# Refining a minibinder against esterase YbfF

The binder covers a largely hydrophobic surface of esterase YbfF from a BD1-7 clade bacterium, where a β-strand runs beside helices, with charged residues at the rim. The 67-residue binder meets it with a helix and three strands.

Target sequence: MSDNLASLGKHLSQDFHIIVPDLINHGKSPHRADMGYPSMADDVIQLLDSLRIHQFHVIGHSMGGKVAMQIAGVRGERVSSLAVVDISPVRYPNRHSHILEGMQATAKQGFSQRRDADEALSRYIDEAALRQFFLKNMSKTDDGNWRWAIGVDELINAYPDIADSPTFDMPYSGPSLFIKGELSDYILESHREAISQRLPNASLKIIQGAGHWVHSEKPAMFNAVIDRWLNSQSLDTK

Starting binder: MSDSDPLDLTRRPGESEEEYRERLYRAKEAAKRSPERLHRFRVEMGGRVLNLEVTPAPDRVLIRFYN

Co-folded model of the target and the binder:
């Protein structure tokens, strides 16, 4: 049945991939609404309007999962299906202190290699992919060193918005899939009621051996889950 | 450019919002006519830079938010 894998592209319609925007591109408007999930969702919706795309499927990981849920929560009629990777529609406990320490510890340094900055952050931030998220805010300067491209204060001020819950004008009643890394603590039993209230048709898949960065840690298993999910939505068009 | 660099479709100096939206739409429509299946665009909306990947096909759109 290699025909089925080759034919997945034929069953998927036009695919648009929107990579979650870097926080450094928010520097023009520092107030909270411009950095929150409602503002991010509005910008994506305006882009889709400009492209005259009225109906779509959405997948998001972590912060991107909250953007995806925010879109479904305010324009759910345009969302044919929702997949959320390793995040819940809740406000998370403030992890601000260790992120702040790592950002402050690296704020005044130049690093000769990007991996030196990663190593320095690893003393404060355990999650490799969260470190990679912050490292995207570094650039190589004229002296050949890697430095923060944006102010540490701007990143710290954004953290409460990043940790915040998406808001729902009404429950998203379309098909929903949550994908949890087995070793991750981001989707917890205590989140069940919040998920049920906001996403009443949600189901859960657990990827064995994966932490928070499911798609990087178990790419074959993750891709198989996503492909099966999208095919079931394609085949279940009613 | 590297094998993953997107086409820069950020706003031009002096370009009105209506002109920019039309240029984005035309770029998407041109991708549908191209023999290449995967198109990567870097676009600007609401002061954000968004990376957009377009794989033209009939009637279905997938939006992906990764890290």

All structures and outcomes here are model predictions, untested by experiment. Each round changes the reference, meaning the best design so far. Residues are the binder's unless marked as the target's.

## Round 1: Y25R + M45F + R60E + F65M

Helix residue Y25 rests on target L51 and R52, M45 lies along the same target helix, and R60 hydrogen-bonds to target S234. F65, on the third strand, fills a pocket that includes target V44, V58, V67 and I71.

With these changes in place, the binder is predicted to underperform the reference by far. R25 puts a positive charge beside target R52, which loses its salt bridge to E22, and M65 reaches less of the pocket. Charge repulsion is a plausible contributor.

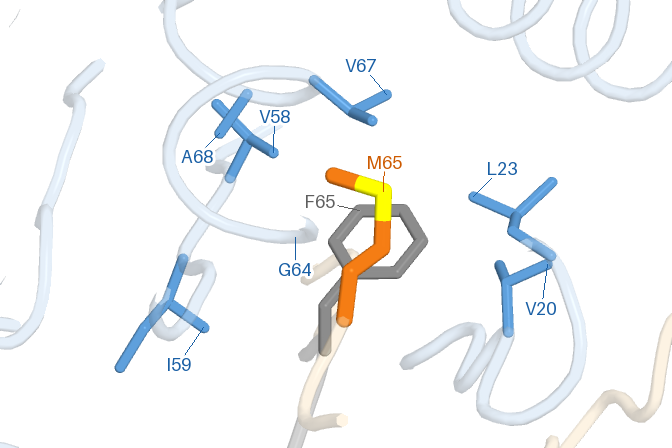
F65M near target V58, V67 and A68, with the old side chain in gray, the new one in orange and target residues in blue. Only one of the repeated predictions is pictured each time, with dashes for its possible hydrogen bonds; the description keeps to bonds found in a majority of the models.

## Round 2: R48Y + V49Y + L52N + V61I

On the second strand, R48 forms a salt bridge with target D43, while V49 and L52 only graze the target. V61, on the third, sits against target I53 and F56.

The predicted binding call is a large loss. No reliable pose emerges, so contacts cannot tell us which change is responsible.

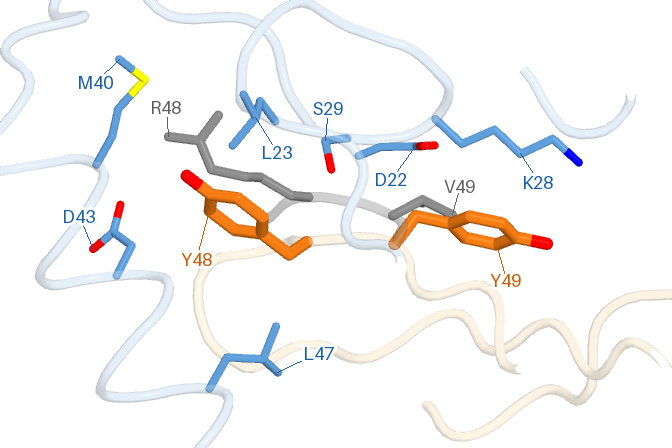
R48Y and V49Y with target D22, L23, M40 and D43.

## Round 3: E22Y + L24V + V49N + P58Y

E22 pairs with target R52. L24, V49 and P58 make only glancing contacts.

Relative to the reference, this variant is predicted to bind worse. None of the new side chains gains a firm hold, and losing the salt bridge may be the main cost.

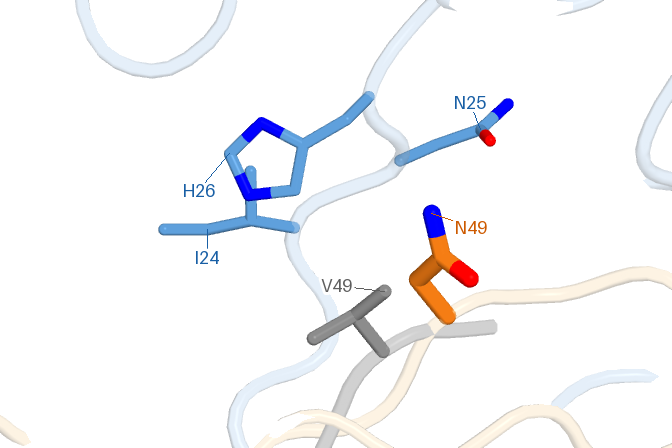
V49N beside target I24, N25 and H26.

## Round 4: L24P + R48K + D59E + L62I

L24 and loop residue D59 contribute little contact. R48 bonds to target D34, S39 and D43, and L62 lies against target H57, I59 and L230.

Predicted binding is essentially unchanged, and the reference stays. The pose shifts: K48 gives up the arginine's bonds, E59 makes a backbone bond with target D15, and I62 meets target I19. The R48 network appears replaceable.

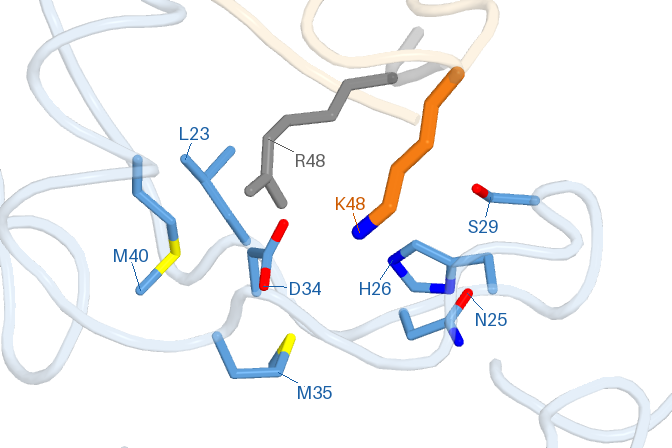
R48K near target N25, S29 and M35.

## Round 5: R48M + L52I + I63Q + N67Y

Besides R48 and the lightly engaged L52 and N67, this round alters I63. It nestles among target L48, F56 and V58 and pairs its backbone with target H57 and I59.

Introduced together, these changes are a major setback for predicted binding. Q63 touches target I18 and V58 but loses that pairing. A polar amide probably suits this greasy site poorly.

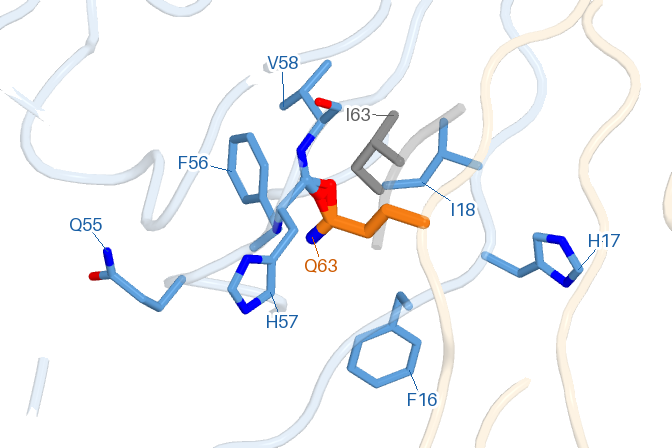
I63Q among target I18, F56, H57 and V58.

## Round 6: L24M + V61M + R64V + F65Y

L24 and R64 only brush the target, V61 contacts target I53 and F56, and F65 occupies the pocket.

This variant is expected to lose affinity. M24 and M61 add packing, and V64 bonds to the backbone of target I19, but Y65 no longer reaches target V58, A68 or I71. Its hydroxyl may be hard to accommodate in a nonpolar pocket.

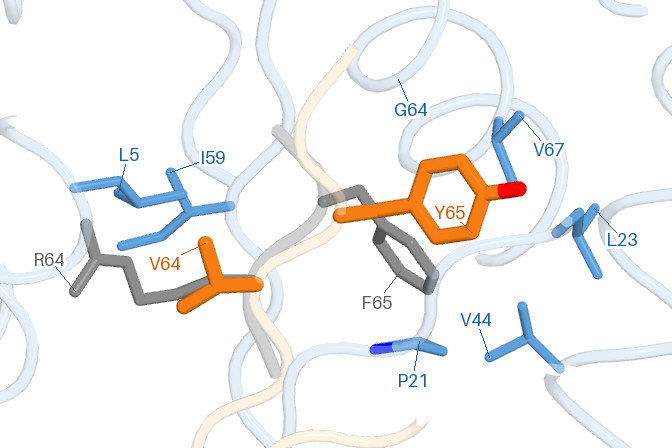
F65Y and R64V with target P21, L23, V44 and I59.

## Round 7: D59E + I63K + R64E + F65Q

D59 and R64 do little at the interface, whereas I63 and F65 supply both hydrophobic packing and strand pairing.

So changed, the binder falls far below the reference in the prediction. The pose moves, K63 and E64 find no lasting partners, and Q65 merely skims target L235. This stretch has probably become too polar for its site.

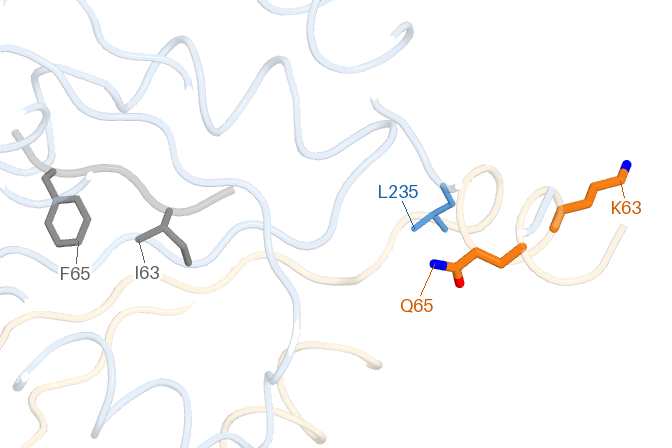
F65Q and I63K with target L235, the old binder overlaid on the new pose.

## Round 8: E22M + K28R + N51Q + R64I

E22 holds the salt bridge to target R52, and helix residue K28 leans on target L51 and I53. N51 and R64 are largely unengaged.

The computed binding call is a loss. R28 hydrogen-bonds to target H17, and I64 meets target L5, L8 and I18. However, the salt bridge disappears and Y25 and I63 each lose packing, which may outweigh the additions.

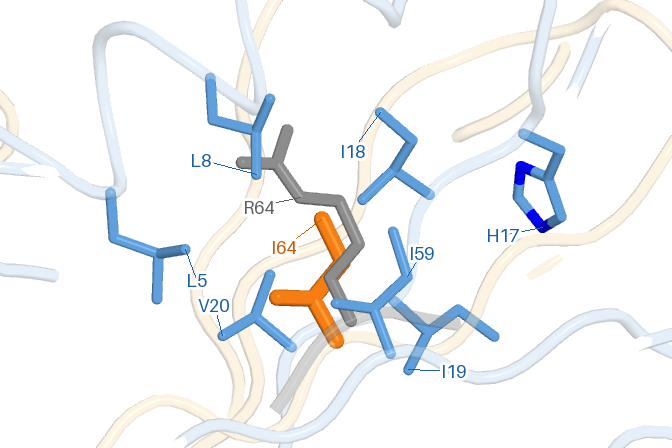
R64I near target L5, L8, I18 and I19.

## Round 9: K28Y + F65L

K28 packs on target L51 and I53 and bonds to the backbone of target L51. F65 spans the pocket from target V44 to I71.

The pair is predicted to bind better than the reference, and is carried forward. Y28 keeps the packing and adds both contact and a hydrogen bond with target H17. L65 stays against target V58, V67 and A68 and picks up target P21. Tyrosine seems suited to a partly polar patch, and leucine keeps the pocket nonpolar, though their effects cannot be separated.

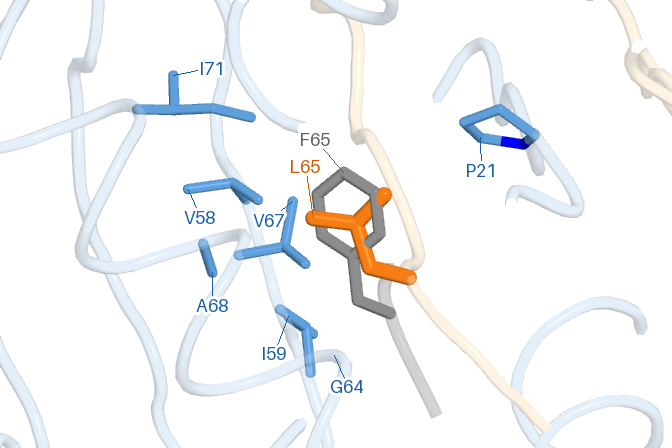
F65L among target P21, V58, V67 and A68.

## Round 10: L52W + E53Y

In the new reference, L52 touches target P21 and L47, and E53 pairs its backbone with target V20.

Predicted binding is weakened. W52 reaches target I19 and L51 but leaves target P21, while Y53 gains packing and loses its backbone bond. The large rings may disturb the alignment of the strands.

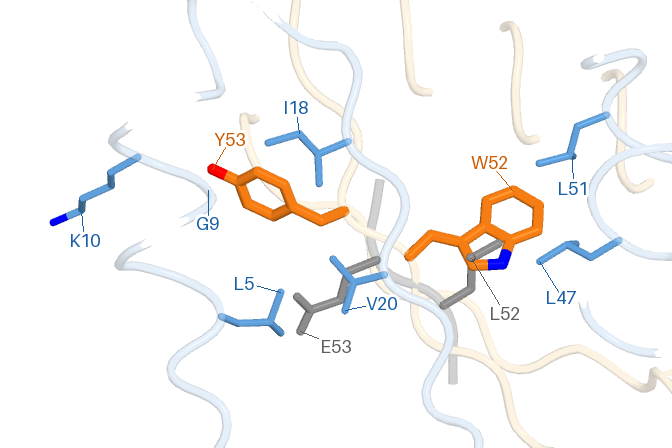
L52W and E53Y with target L5, V20, L47 and L51.

## Round 11: R37F + L50F + P58K + R64L

Loop residues R37 and P58 have no stable partners. L50 touches target L23, and R64 lies on target V20 with a backbone bond to target I19.

This set is a predicted improvement and becomes the reference. F37 meets target K10 and S13, F50 adds target P21 and L47, and K58 lies along target Q14 to H17. L64 packs against target I18, V20 and I59. Replacing charge with leucine plausibly suits those nonpolar neighbors, but the gain belongs to the whole set.

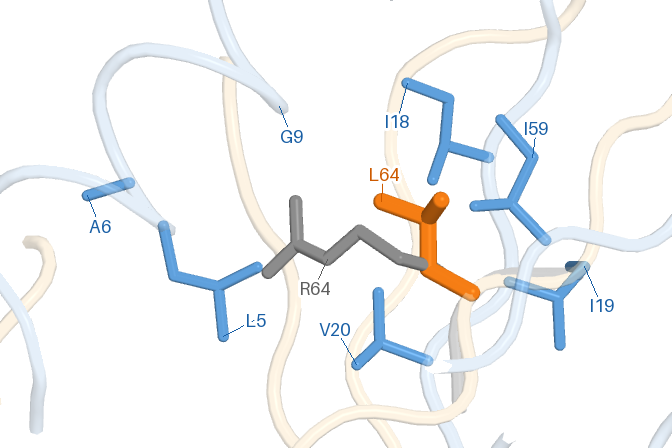
R64L beside target I18, V20 and I59.

## Round 12: E22P + Y28F + V61M + L64I

E22 pairs with target R52, Y28 hydrogen-bonds to target H17, V61 touches target H17, I53 and F56, and L64 covers target I18, V20 and I59.

The variant is expected to give up affinity. F28 and M61 both reach target I19, but the salt bridge and the tyrosine's hydrogen bond vanish, and I64 packs only on target I18. Even conservative swaps can remove what seems to matter, such as a hydroxyl or a particular branching.

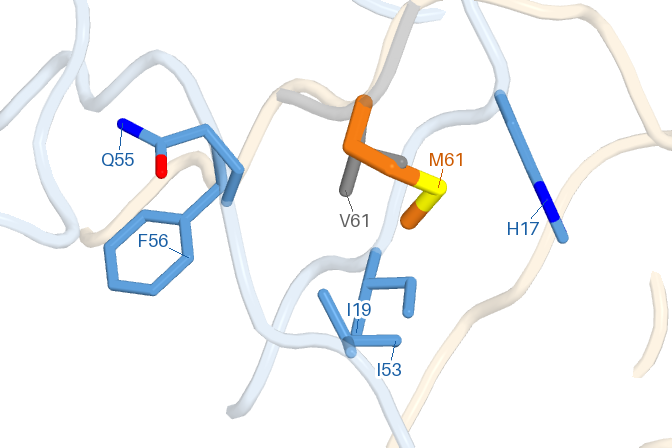
V61M near target H17, I19, I53 and F56.

## Round 13: H39S + F50L + K58A + Y66F

H39 has no regular target contact. F50 covers target P21, L23 and L47, K58 follows target Q14 to H17, and Y66 touches target L5, H61 and H215.

With these changes, the binder is predicted to match the reference, which is retained. L50 and A58 make less contact, while F66 extends to target I59, G60 and F222. Either these effects offset each other, or F50 and K58 mattered little in round 11.

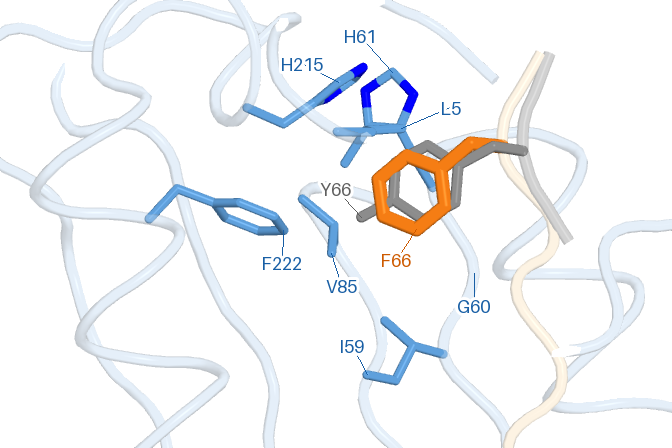
Y66F among target L5, I59, H61, H215 and F222.

## Round 14: Y25Q + Y28Q + V54S + N67H

Both helix tyrosines rest on target L51, V54 touches target I19, and N67 makes a backbone hydrogen bond with target K136.

The modelled binding call is a large loss, and the binder cannot be placed with confidence. Removing both rings and a valine may strip away too much nonpolar surface, but there are no contacts to confirm it.

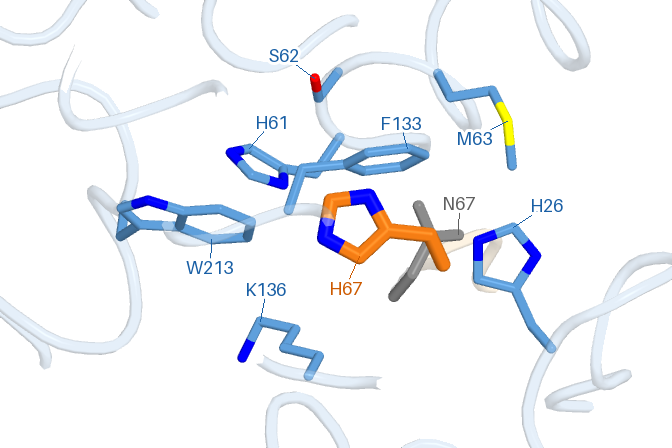
N67H with target H61, F133, K136 and W213.

## Round 15: R60L + L64K

R60 lies against target F16 and S234, and L64 against target I18, V20 and I59.

Relative to the reference, this pair is expected to bind worse. L60 keeps the arginine's contacts. K64 bonds to the backbone of target L5 but loses target I59, and returning a charge to this hydrophobic patch is the likelier cost.

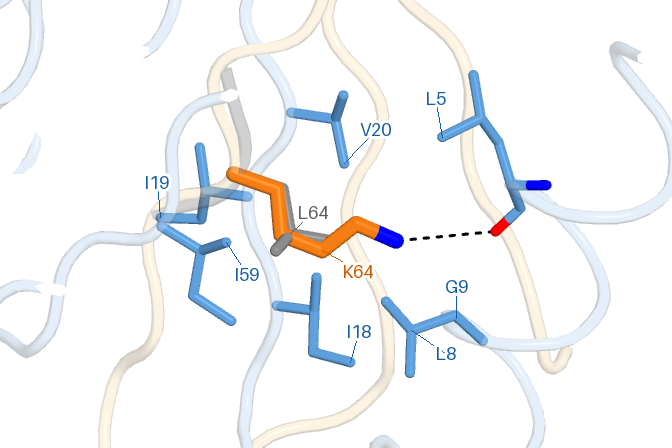
L64K near target L5, I18, V20 and I59.

## Round 16: K32S + R48N

Helix residue K32 touches target H17. R48 bonds to target D34, S39 and D43 and packs against target L23, A33 and M40.

Predicted binding is about the same, so the reference stands. S32 barely reaches target H17, while N48 hydrogen-bonds to target D43 and touches target R32. As in round 4, the arginine looks dispensable.

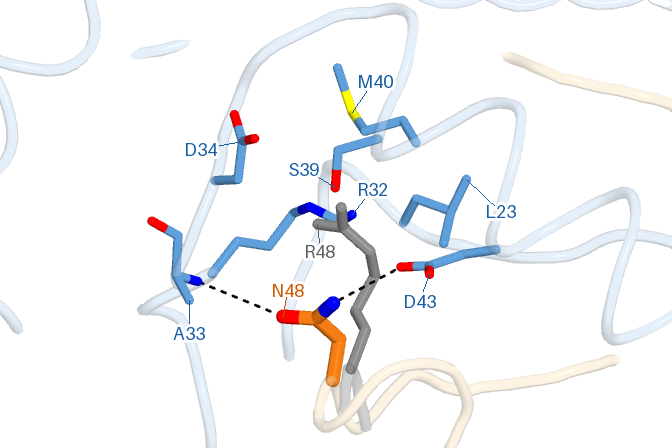
R48N with target R32, S39 and D43.

## Round 17: G47A + R48D + L52Y + R60K

Loop residue G47 has no steady partner, and R48 pairs with target D43. L52 touches target P21 and L47, and R60 touches target F16 and S234.

Together, these changes are a severe setback for computed binding. K60 preserves its contacts and Y52 adds some, but D48 disengages and R21 loses its bonds to target Q46 and S50. Aspartate may be repelled by target D43, and tyrosine may be too bulky at position 52.

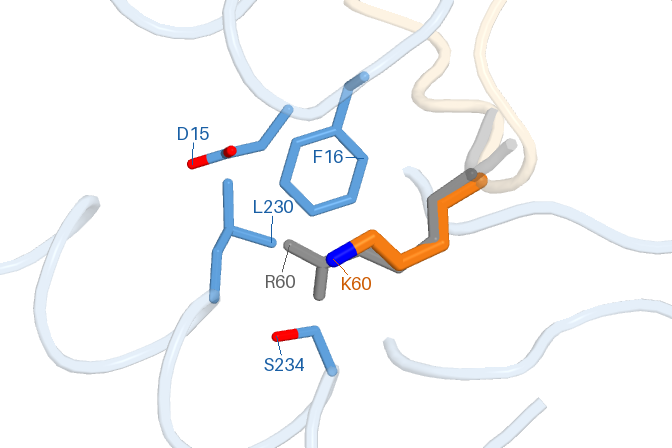
R60K beside target D15, F16, L230 and S234.

## Round 18: E53A + V61G + L65A + N67D

E53 pairs with the backbone of target V20. V61 packs on target H17, I53 and F56, L65 sits in the pocket, and N67 bonds to target K136.

This variant is predicted to lose affinity. A53 keeps its bond and D67 finds target N4 and H61, but the pose shifts, and G61 and A65 make only backbone bonds, to target H17 and I19. Their lost side chains probably helped hold the strand in place.

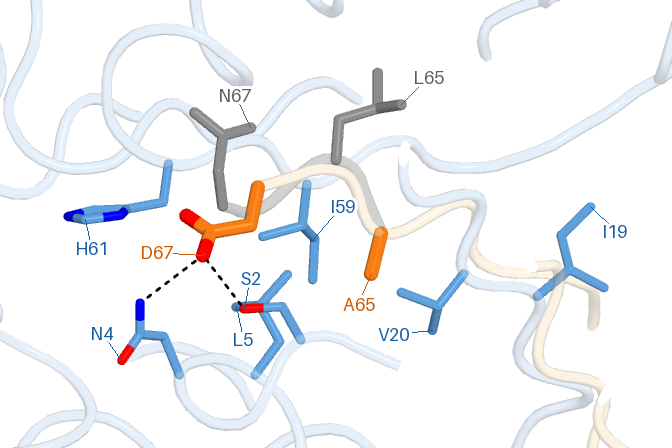
L65A and N67D with target N4, L5, I19 and H61.

## What this target wants from a binder

The best design comes from round 11 and carries K28Y + R37F + L50F + P58K + R64L + F65L. It is predicted to bind far better than the start, with a confidently modelled interface.

Final binder: MSDSDPLDLTRRPGESEEEYRERLYRAYEAAKRSPEFLHRFRVEMGGRVFNLEVTPAKDRVLILLYN

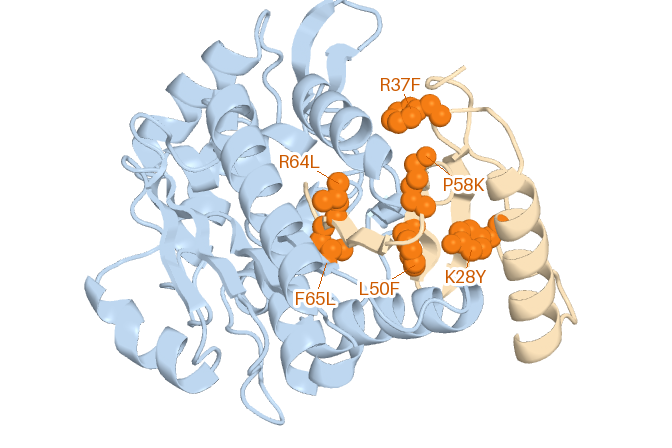
The whole final complex, target in pale blue and binder in pale orange, with side chains that differ from the start as orange spheres.

The predictions favor a hydrophobic third strand whose backbone pairs with target H17 and I19 on one side and target H57, I59 and H61 on the other. V61, L62, I63, L64 and L65 carry this core, supported by L52 and V54 on the second strand. On the helix, they favor an acid at 22 facing target R52, an aromatic ring at 25, and tyrosine at 28 to reach target H17. F37 belongs to an improving set but is never tested alone, while positions 32, 48, 50, 58 and 66 tolerate some substitutions.

The predictions disfavor polar or charged side chains at 63 to 65, trimming 61 and 65 together, large rings at 52, and like charges facing target R52 or D43. Since every round combines changes, these preferences are inferences, and added contacts alone often fail to improve predicted binding.